Q: How does an antibody grip a surface where methionine and leucine sit among charged side chains? It has to cover the greasy parts while giving polar groups partners to replace water. That is the problem on this rhodanese-related sulfurtransferase from Anaerosporobacter.

The target is: MTFYGIKYNRMVGDIMCFETISAKALNTYMQSSSYILIDLRDYADYRRGHIPTARSIPYDDLMNNINQLDKGKKYILYCDRGSMSMLMSKELCTLGYSVINIYGGIHAYRGVLER

The starting antibody Fv is: VH: QVQLPESGPRLVKPSETLSLTCSVSGESINRIGLYWTWIRQHPGKGLEWIGNILDEDLADYSPSLKTRLTISIDTSKNQFYLRLNSATAADTAVYYCARFIDALFAETNDEDDGIVWGQGTTVTVSS VL: DIVMTQSPLSLPVTPGEPASISCRSSQSLLYYSRFNLLDWYLQKPGQSPQLLIYLVSNRASGVPDRFSGSGSGTYFTLKISRVEAEDVGVYYCMQDLNGRPTFGQGTKVEIK

Predicted structure:
Amino acid sequence: MTFYGIKYNRMVGDIMCFETISAKALNTYMQSSSYILIDLRDYADYRRGHIPTARSIPYDDLMNNINQLDKGKKYILYCDRGSMSMLMSKELCTLGYSVINIYGGIHAYRGVLER
Amino acid sequence: QVQLPESGPRLVKPSETLSLTCSVSGESINRIGLYWTWIRQHPGKGLEWIGNILDEDLADYSPSLKTRLTISIDTSKNQFYLRLNSATAADTAVYYCARFIDALFAETNDEDDGIVWGQGTTVTVSS
Amino acid sequence: DIVMTQSPLSLPVTPGEPASISCRSSQSLLYYSRFNLLDWYLQKPGQSPQLLIYLVSNRASGVPDRFSGSGSGTYFTLKISRVEAEDVGVYYCMQDLNGRPTFGQGTKVEIK
Repeated sequence: MTFYGIKYNRMVGDIMCFETISAKALNTYMQSSSYILIDLRDYADYRRGHIPTARSIPYDDLMNNINQLDKGKKYILYCDRGSMSMLMSKELCTLGYSVINIYGGIHAYRGVLER
Repeated sequence: QVQLPESGPRLVKPSETLSLTCSVSGESINRIGLYWTWIRQHPGKGLEWIGNILDEDLADYSPSLKTRLTISIDTSKNQFYLRLNSATAADTAVYYCARFIDALFAETNDEDDGIVWGQGTTVTVSS
Repeated sequence: DIVMTQSPLSLPVTPGEPASISCRSSQSLLYYSRFNLLDWYLQKPGQSPQLLIYLVSNRASGVPDRFSGSGSGTYFTLKISRVEAEDVGVYYCMQDLNGRPTFGQGTKVEIK
């Protein structure tokens, strides 16, 4: 098993404090630990289909209530293509949260979706 | 330094398959976060995005070409490919491969700002 | 899908004078109520395109400050405060709102 997130963080000039993984790796991560999966898209998009077990917390709602997250938990974030979830991952990680970003977002996910 | 030379036949007969290879040097094609992209430019015309690939199973295609287009990747050779079936004279263009990074992602990670482009290869579809 | 329309398509300029190029999109490019996903590229004669401006108004590395971008929603503008001979080429706006980039038709800037 390769650590794609570690490779990516080492390719940039600054060391990132969060890991980025491919959508293909998600099931392995979810099976190996108690991650909380967060869907940052609008609730309407969430209802049309989301990754199994994901909680709906749209980007602005999470950003406005960031200090209400439990720092003792581990989070995996996604959005539609991975860019907004990366921005949120940087914010949370800087504040001391344990977070992982899914690059490519739900667009890159090929598994069964929940409704 | 990243380079993206394109290669393949410069002349393709109508109804045949247009096939191109992009050879990536200076970085691994197996890097997460990159979109390996094909863009073309018809003679005297502007730029047209035709598709990209994120990994072996994640290709996305221009709707106008989707039914004829396949983009694939071979991480062991550090290459990605364009295959356009049933070529017509309308497919005559300069074809560019490119490494695309989302602008929000580039800003956040202090990456290079924008697309790394190949030099382009001219493909003519003609009898 | 998203159509990008540039104006003018041809822009002859006198060196030292300002230039302005507009780009209109068929849909709002506003993403997550925060970012307009609009970039500008320059293709100099005989070269591959190069990034000038990303996210409407941010200059790419090495781009002189005589280049500036503005706009929001469906209407965007690239300005060159004083055109230099090295600025000739074709300027393209590009959007990537839905993961399927599309380009404007291009604006050819040339010295008259």

A: All structures and binding outcomes here come from computation, not experiment. H: and L: mark the binder's heavy and light chains, and target residues have no prefix. Numbering is sequential along each chain.

Initially, L:Y31, L:Y32 and L:F35 in CDR-L1 gather around M84, CDR-H3 lies against S83 and M86, and acidic binder residues pair with K24 and R81.

Q: Taking that as the running best, what does H:R31E + H:T108A do?

A: It leaves predicted binding about level and is not kept. In CDR-H1, H:E31 rests on K7 where the arginine rested on Y8. In CDR-H3, alanine gives up the threonine's contact with M86. The binder shifts and loses the salt bridge from H:D55 to K24, with no clear net cost.

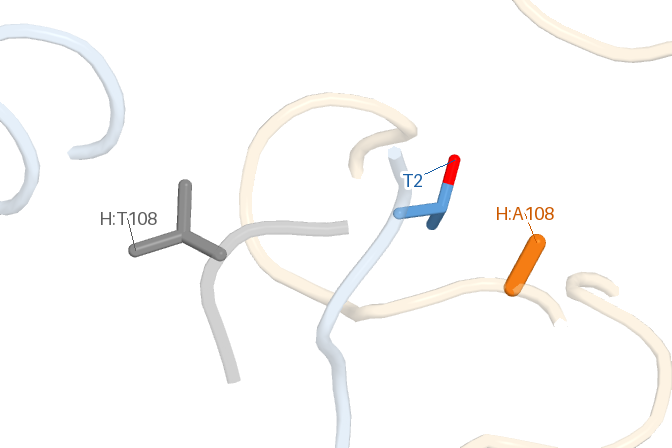
H:T108A near target T2, with the old binder overlaid on the new pose; the old side chain is gray, the new one orange and the target blue. The close-ups each come from a single predicted structure, whose polar contacts are dashed; only those that persist from model to model count as bonds in the text.

Q: What about H:F105Y + L:Y31W?

A: The pair underperforms badly in silico and is dropped. H:F105 lies against M86, while L:Y31 hydrogen-bonds to D80 and contacts M84. The variant cannot be placed reliably. A hydroxyl beside methionine or a bulky indole replacing the phenol could each be responsible.

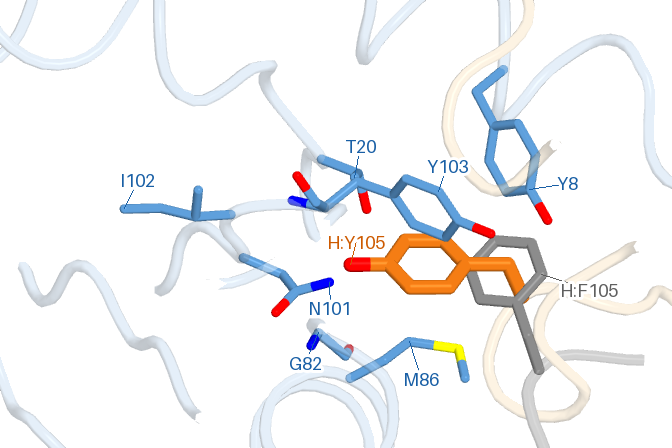
H:F105Y overlaid on the earlier pose, with target residues including G82, M86 and Y103.

Q: And H:Y35L + L:R34D?

A: This is predicted to weaken binding greatly, so the start stays. H:Y35 in CDR-H1 only grazes R81 and G104, whereas L:R34 leans on Y59 and forms a salt bridge with D60. Aspartate might repel D60, but no dependable complex emerges, and the heavy-chain edit may also matter.

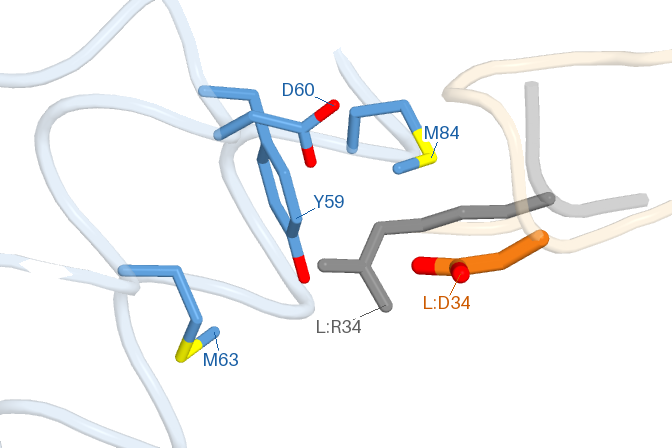
L:R34D overlaid on the earlier pose, with target Y59, D60, M63 and M84.

Q: How does H:I32T fare alone?

A: It roughly ties in silico and is not adopted. This CDR-H1 isoleucine touches Y4 and Y103, and the smaller threonine keeps only Y103. The binder shifts and again loses the H:D55 bridge to K24, which suggests that bridge is dispensable.

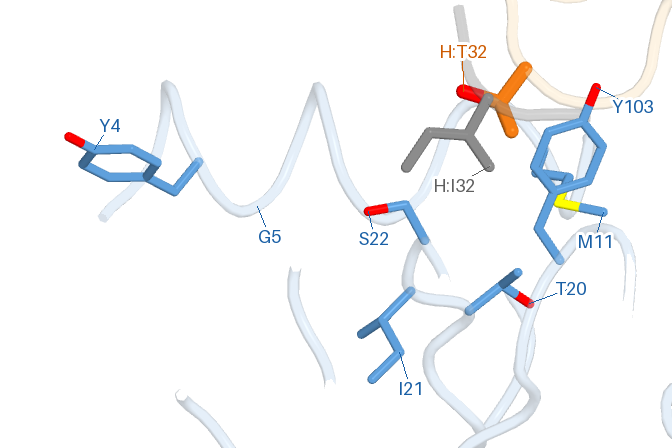
H:I32T with target residues including Y4, T20 and Y103.

Q: What comes of H:L58F + L:Y32I?

A: Predicted binding weakens sharply, and both edits are discarded. H:L58 in CDR-H2 sits against A108 and R110, and L:Y32 spans Y59 and M84. Adding a ring may crowd one site, or removing one may leave a gap at the other. Without a trustworthy model of the variant, the cause stays open.

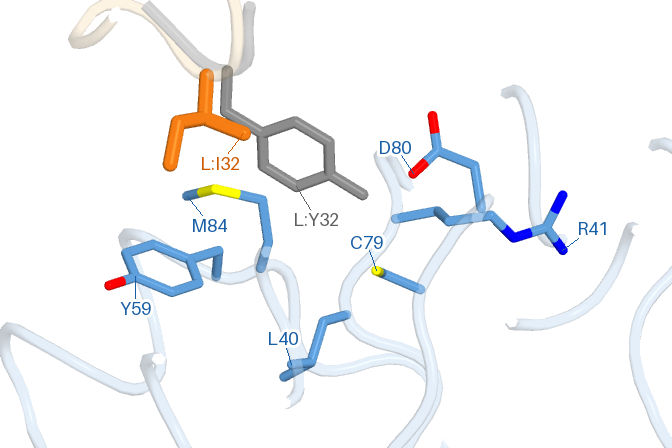
L:Y32I overlaid on the earlier pose, with target residues including Y59, D80 and M84.

Q: And the round with H:A59R + H:D60T?

A: It underperforms heavily in silico and is set aside. The original CDR-H2 residues merely brush R110 and H107, respectively, and the variant has no reliable placement, so contacts explain little. Making the loop more positive near R110 may be unfavorable.

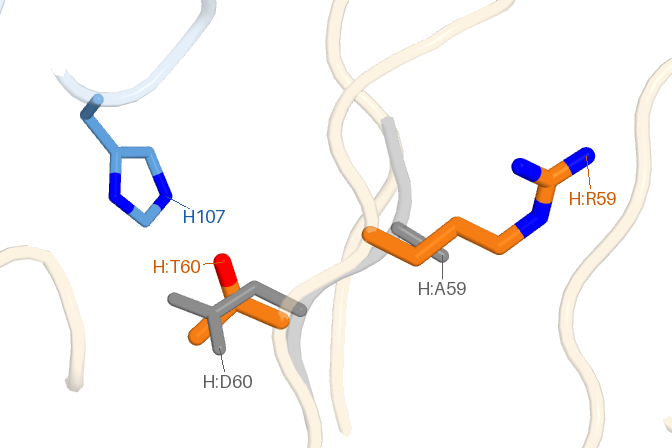
H:A59R + H:D60T overlaid on the earlier pose, with target H107.

Q: What does L:G99Y do?

A: It is predicted to strengthen binding and becomes the running best. Glycine in this CDR-L3 position scarcely reaches R81. Tyrosine lies against D80, R81 and H107 and hydrogen-bonds to both the backbone and side chain of D80. Its ring and hydroxyl seem well suited to covering a polar patch. L:Y32 also gains a hydrogen bond to D80.

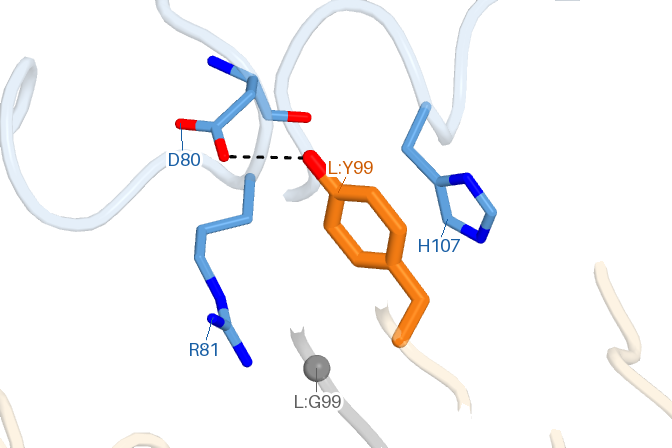
L:G99Y with target D80, R81 and H107.

Q: On that design, what about L:F35N?

A: It underperforms by a wide margin in silico, so phenylalanine stays. The ring covers M84 and L87, a hydrophobic stretch of helix that small, polar asparagine probably cannot shield as well. The variant's own contacts are too uncertain to describe.

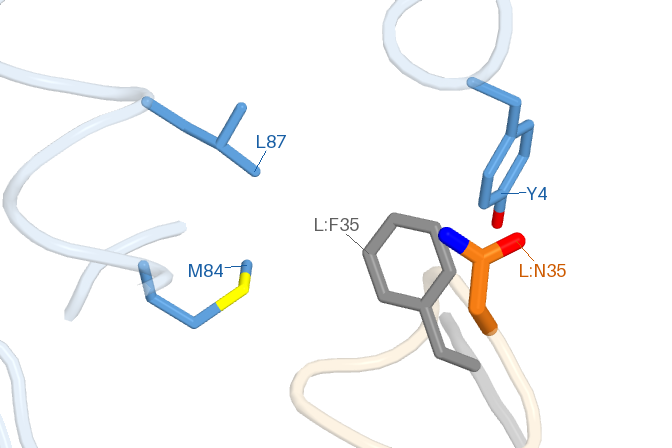
L:F35N overlaid on the earlier pose, with target Y4, M84 and L87.

Q: How does L:R100T compare?

A: It outperforms the running best in silico and is carried forward. Neither residue at this CDR-L3 position holds a consistent contact with the target, so the effect is presumably indirect. The binder resettles, with L:Y32 gaining a hydrogen bond to the D80 backbone and H:L104 leaving S83.

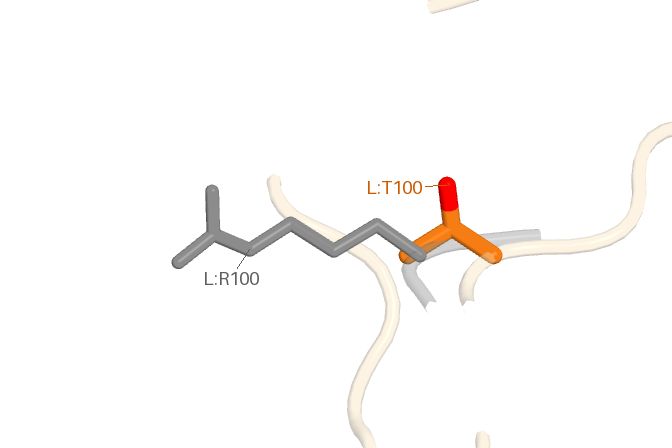
L:R100T, with no target residue near enough to draw.

Q: What happens with H:L54M + H:L104I?

A: Together they are predicted to strengthen binding, and both are kept. In CDR-H2, methionine stays against Y103 but loses the leucine's backbone hydrogen bond to it. In CDR-H3, where leucine only skimmed L87, isoleucine nestles against S83 and L87. The binder shifts, and L:Y32 loses its new bond to the D80 backbone. A closer fit to the helix may outweigh these losses, though neither edit is tested alone.

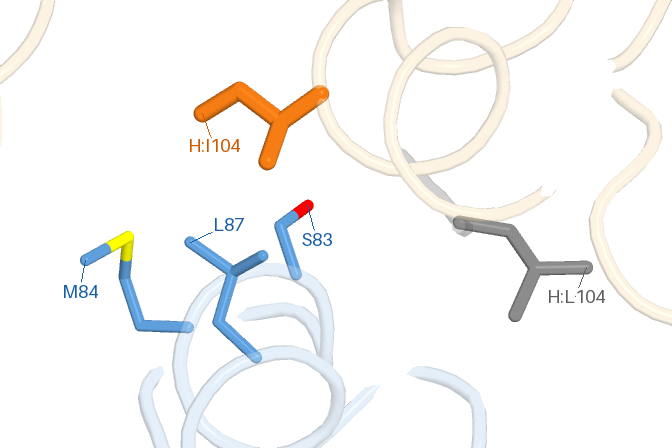
H:L104I with target S83, M84 and L87, the old binder overlaid on the new pose.

Q: And H:D102Y + H:T108R?

A: That pair is predicted to weaken binding and is not kept. In the running best, H:D102 hydrogen-bonds to S83 and H:T108 touches L87. The tyrosine instead contacts Y4, G82 and Y103 and hydrogen-bonds to N101 and the G82 backbone, while arginine forms a salt bridge with D14. CDR-H3 also picks up G5, Y8 and N9, but H:I104 leaves S83 and L87, and H:L58 leaves H107. The new contacts apparently do not repay those lost.

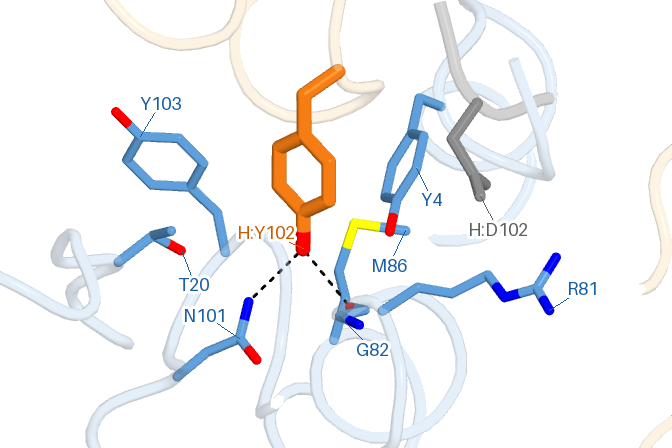
H:D102Y with target residues including Y4, G82, N101 and Y103, the old binder overlaid on the new pose.

Q: What about H:R31Y + L:S33A?

A: Predicted binding hardly changes, and the running best stands. Tyrosine meets F3 where arginine grazed R10 and M11, and alanine loses the serine's faint contact with D60. Both positions look peripheral.

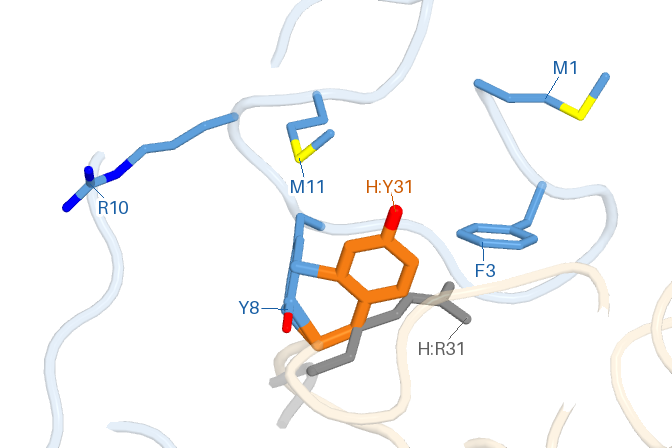
H:R31Y with target residues including F3, R10 and M11.

Q: What does the reversion L:Y99G show?

A: It is predicted to weaken binding greatly, so tyrosine remains. Glycine loses the hydrogen bond to the D80 backbone and the contact with H107. As the binder shifts, H:L58 leaves H107, H:I104 leaves L87, and L:Y32 loses its bond to D80. This suggests that L:Y99 helps position both chains.

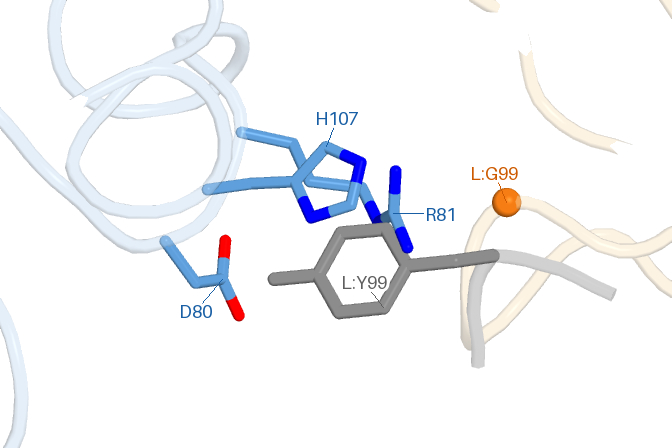
L:Y99G with target D80, R81 and H107.

Q: How about H:N109Q?

A: It performs about equally in silico and is not adopted. With a shift of the binder, the longer CDR-H3 amide touches M11 instead of R10, apparently an even trade.

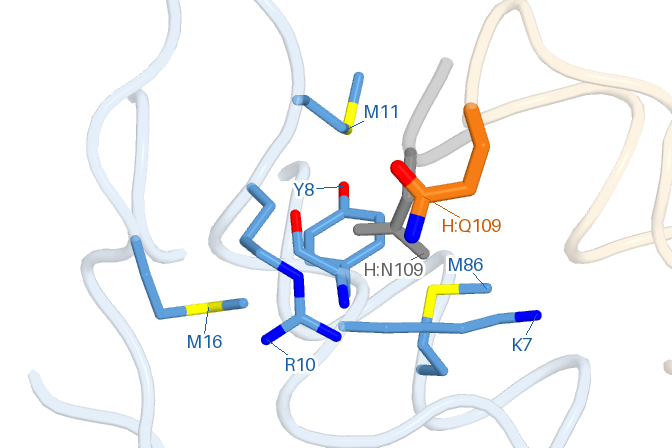
H:N109Q with target residues including R10, M11 and M86.

Q: And H:G33N + H:T108S?

A: This pair outperforms the running best in silico and replaces it. In CDR-H1, glycine lightly touched Y103, and asparagine makes no lasting contact. H:S108 exchanges the threonine's contact with L87 for hydrogen bonds to K90, one involving backbone. Engaging that lysine plausibly helps, but H:G33N could contribute through loop shape.

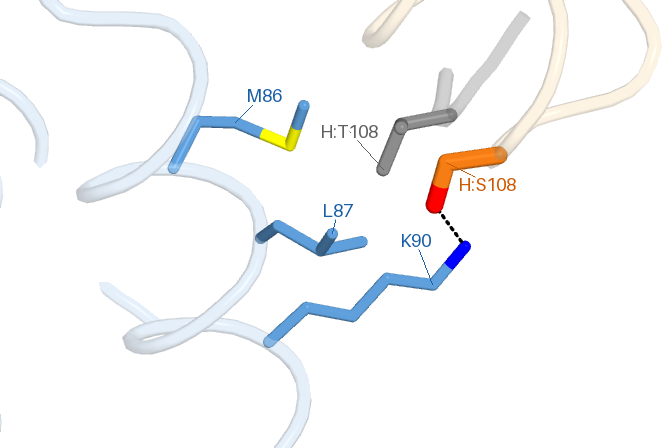
H:T108S with target M86, L87 and K90.

Q: Which design is best overall?

A: The one carrying H:G33N + H:L54M + H:L104I + H:T108S + L:G99Y + L:R100T. It far outperforms the start in silico, and its interface is modelled with confidence.

Its sequence is: VH: QVQLPESGPRLVKPSETLSLTCSVSGESINRINLYWTWIRQHPGKGLEWIGNIMDEDLADYSPSLKTRLTISIDTSKNQFYLRLNSATAADTAVYYCARFIDAIFAESNDEDDGIVWGQGTTVTVSS VL: DIVMTQSPLSLPVTPGEPASISCRSSQSLLYYSRFNLLDWYLQKPGQSPQLLIYLVSNRASGVPDRFSGSGSGTYFTLKISRVEAEDVGVYYCMQDLNYTPTFGQGTKVEIK

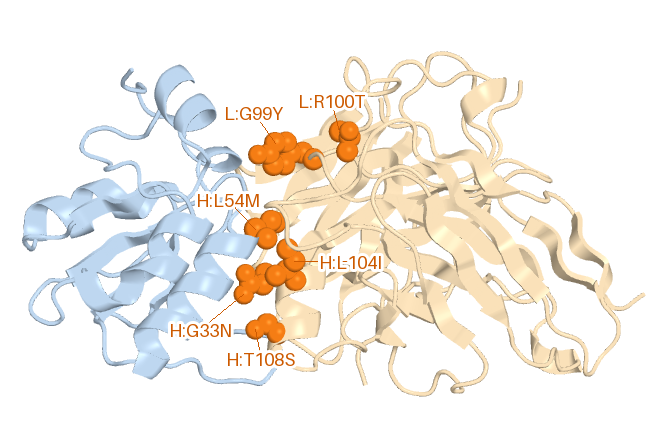
The final complex, with the target pale blue, the binder pale orange and side chains that differ from the start as orange spheres.

Q: So what does this target want from a binder?

A: The predictions most clearly favor two aromatics: L:Y99, which hydrogen-bonds to D80 while covering R81 and H107, and L:F35, over M84 and L87. Around them, the favored design keeps L:Y31 and L:Y32 bonded to D80, and pairs L:R34 with D60, L:D96 with R81, and H:D57 with K24. Threonine is preferred to arginine at L:100, despite making no regular contact.

On the less direct evidence of paired edits, the predictions favor hydrophobic H:I104 against S83 and L87, H:M54 against Y103, and small, polar H:S108 beside K90. They argue against stripping the light-chain rings and, more tentatively, against putting an acid opposite D60, making CDR-H2 more positive near R110, or adding bulky CDR-H3 residues that trade the helix for contacts elsewhere.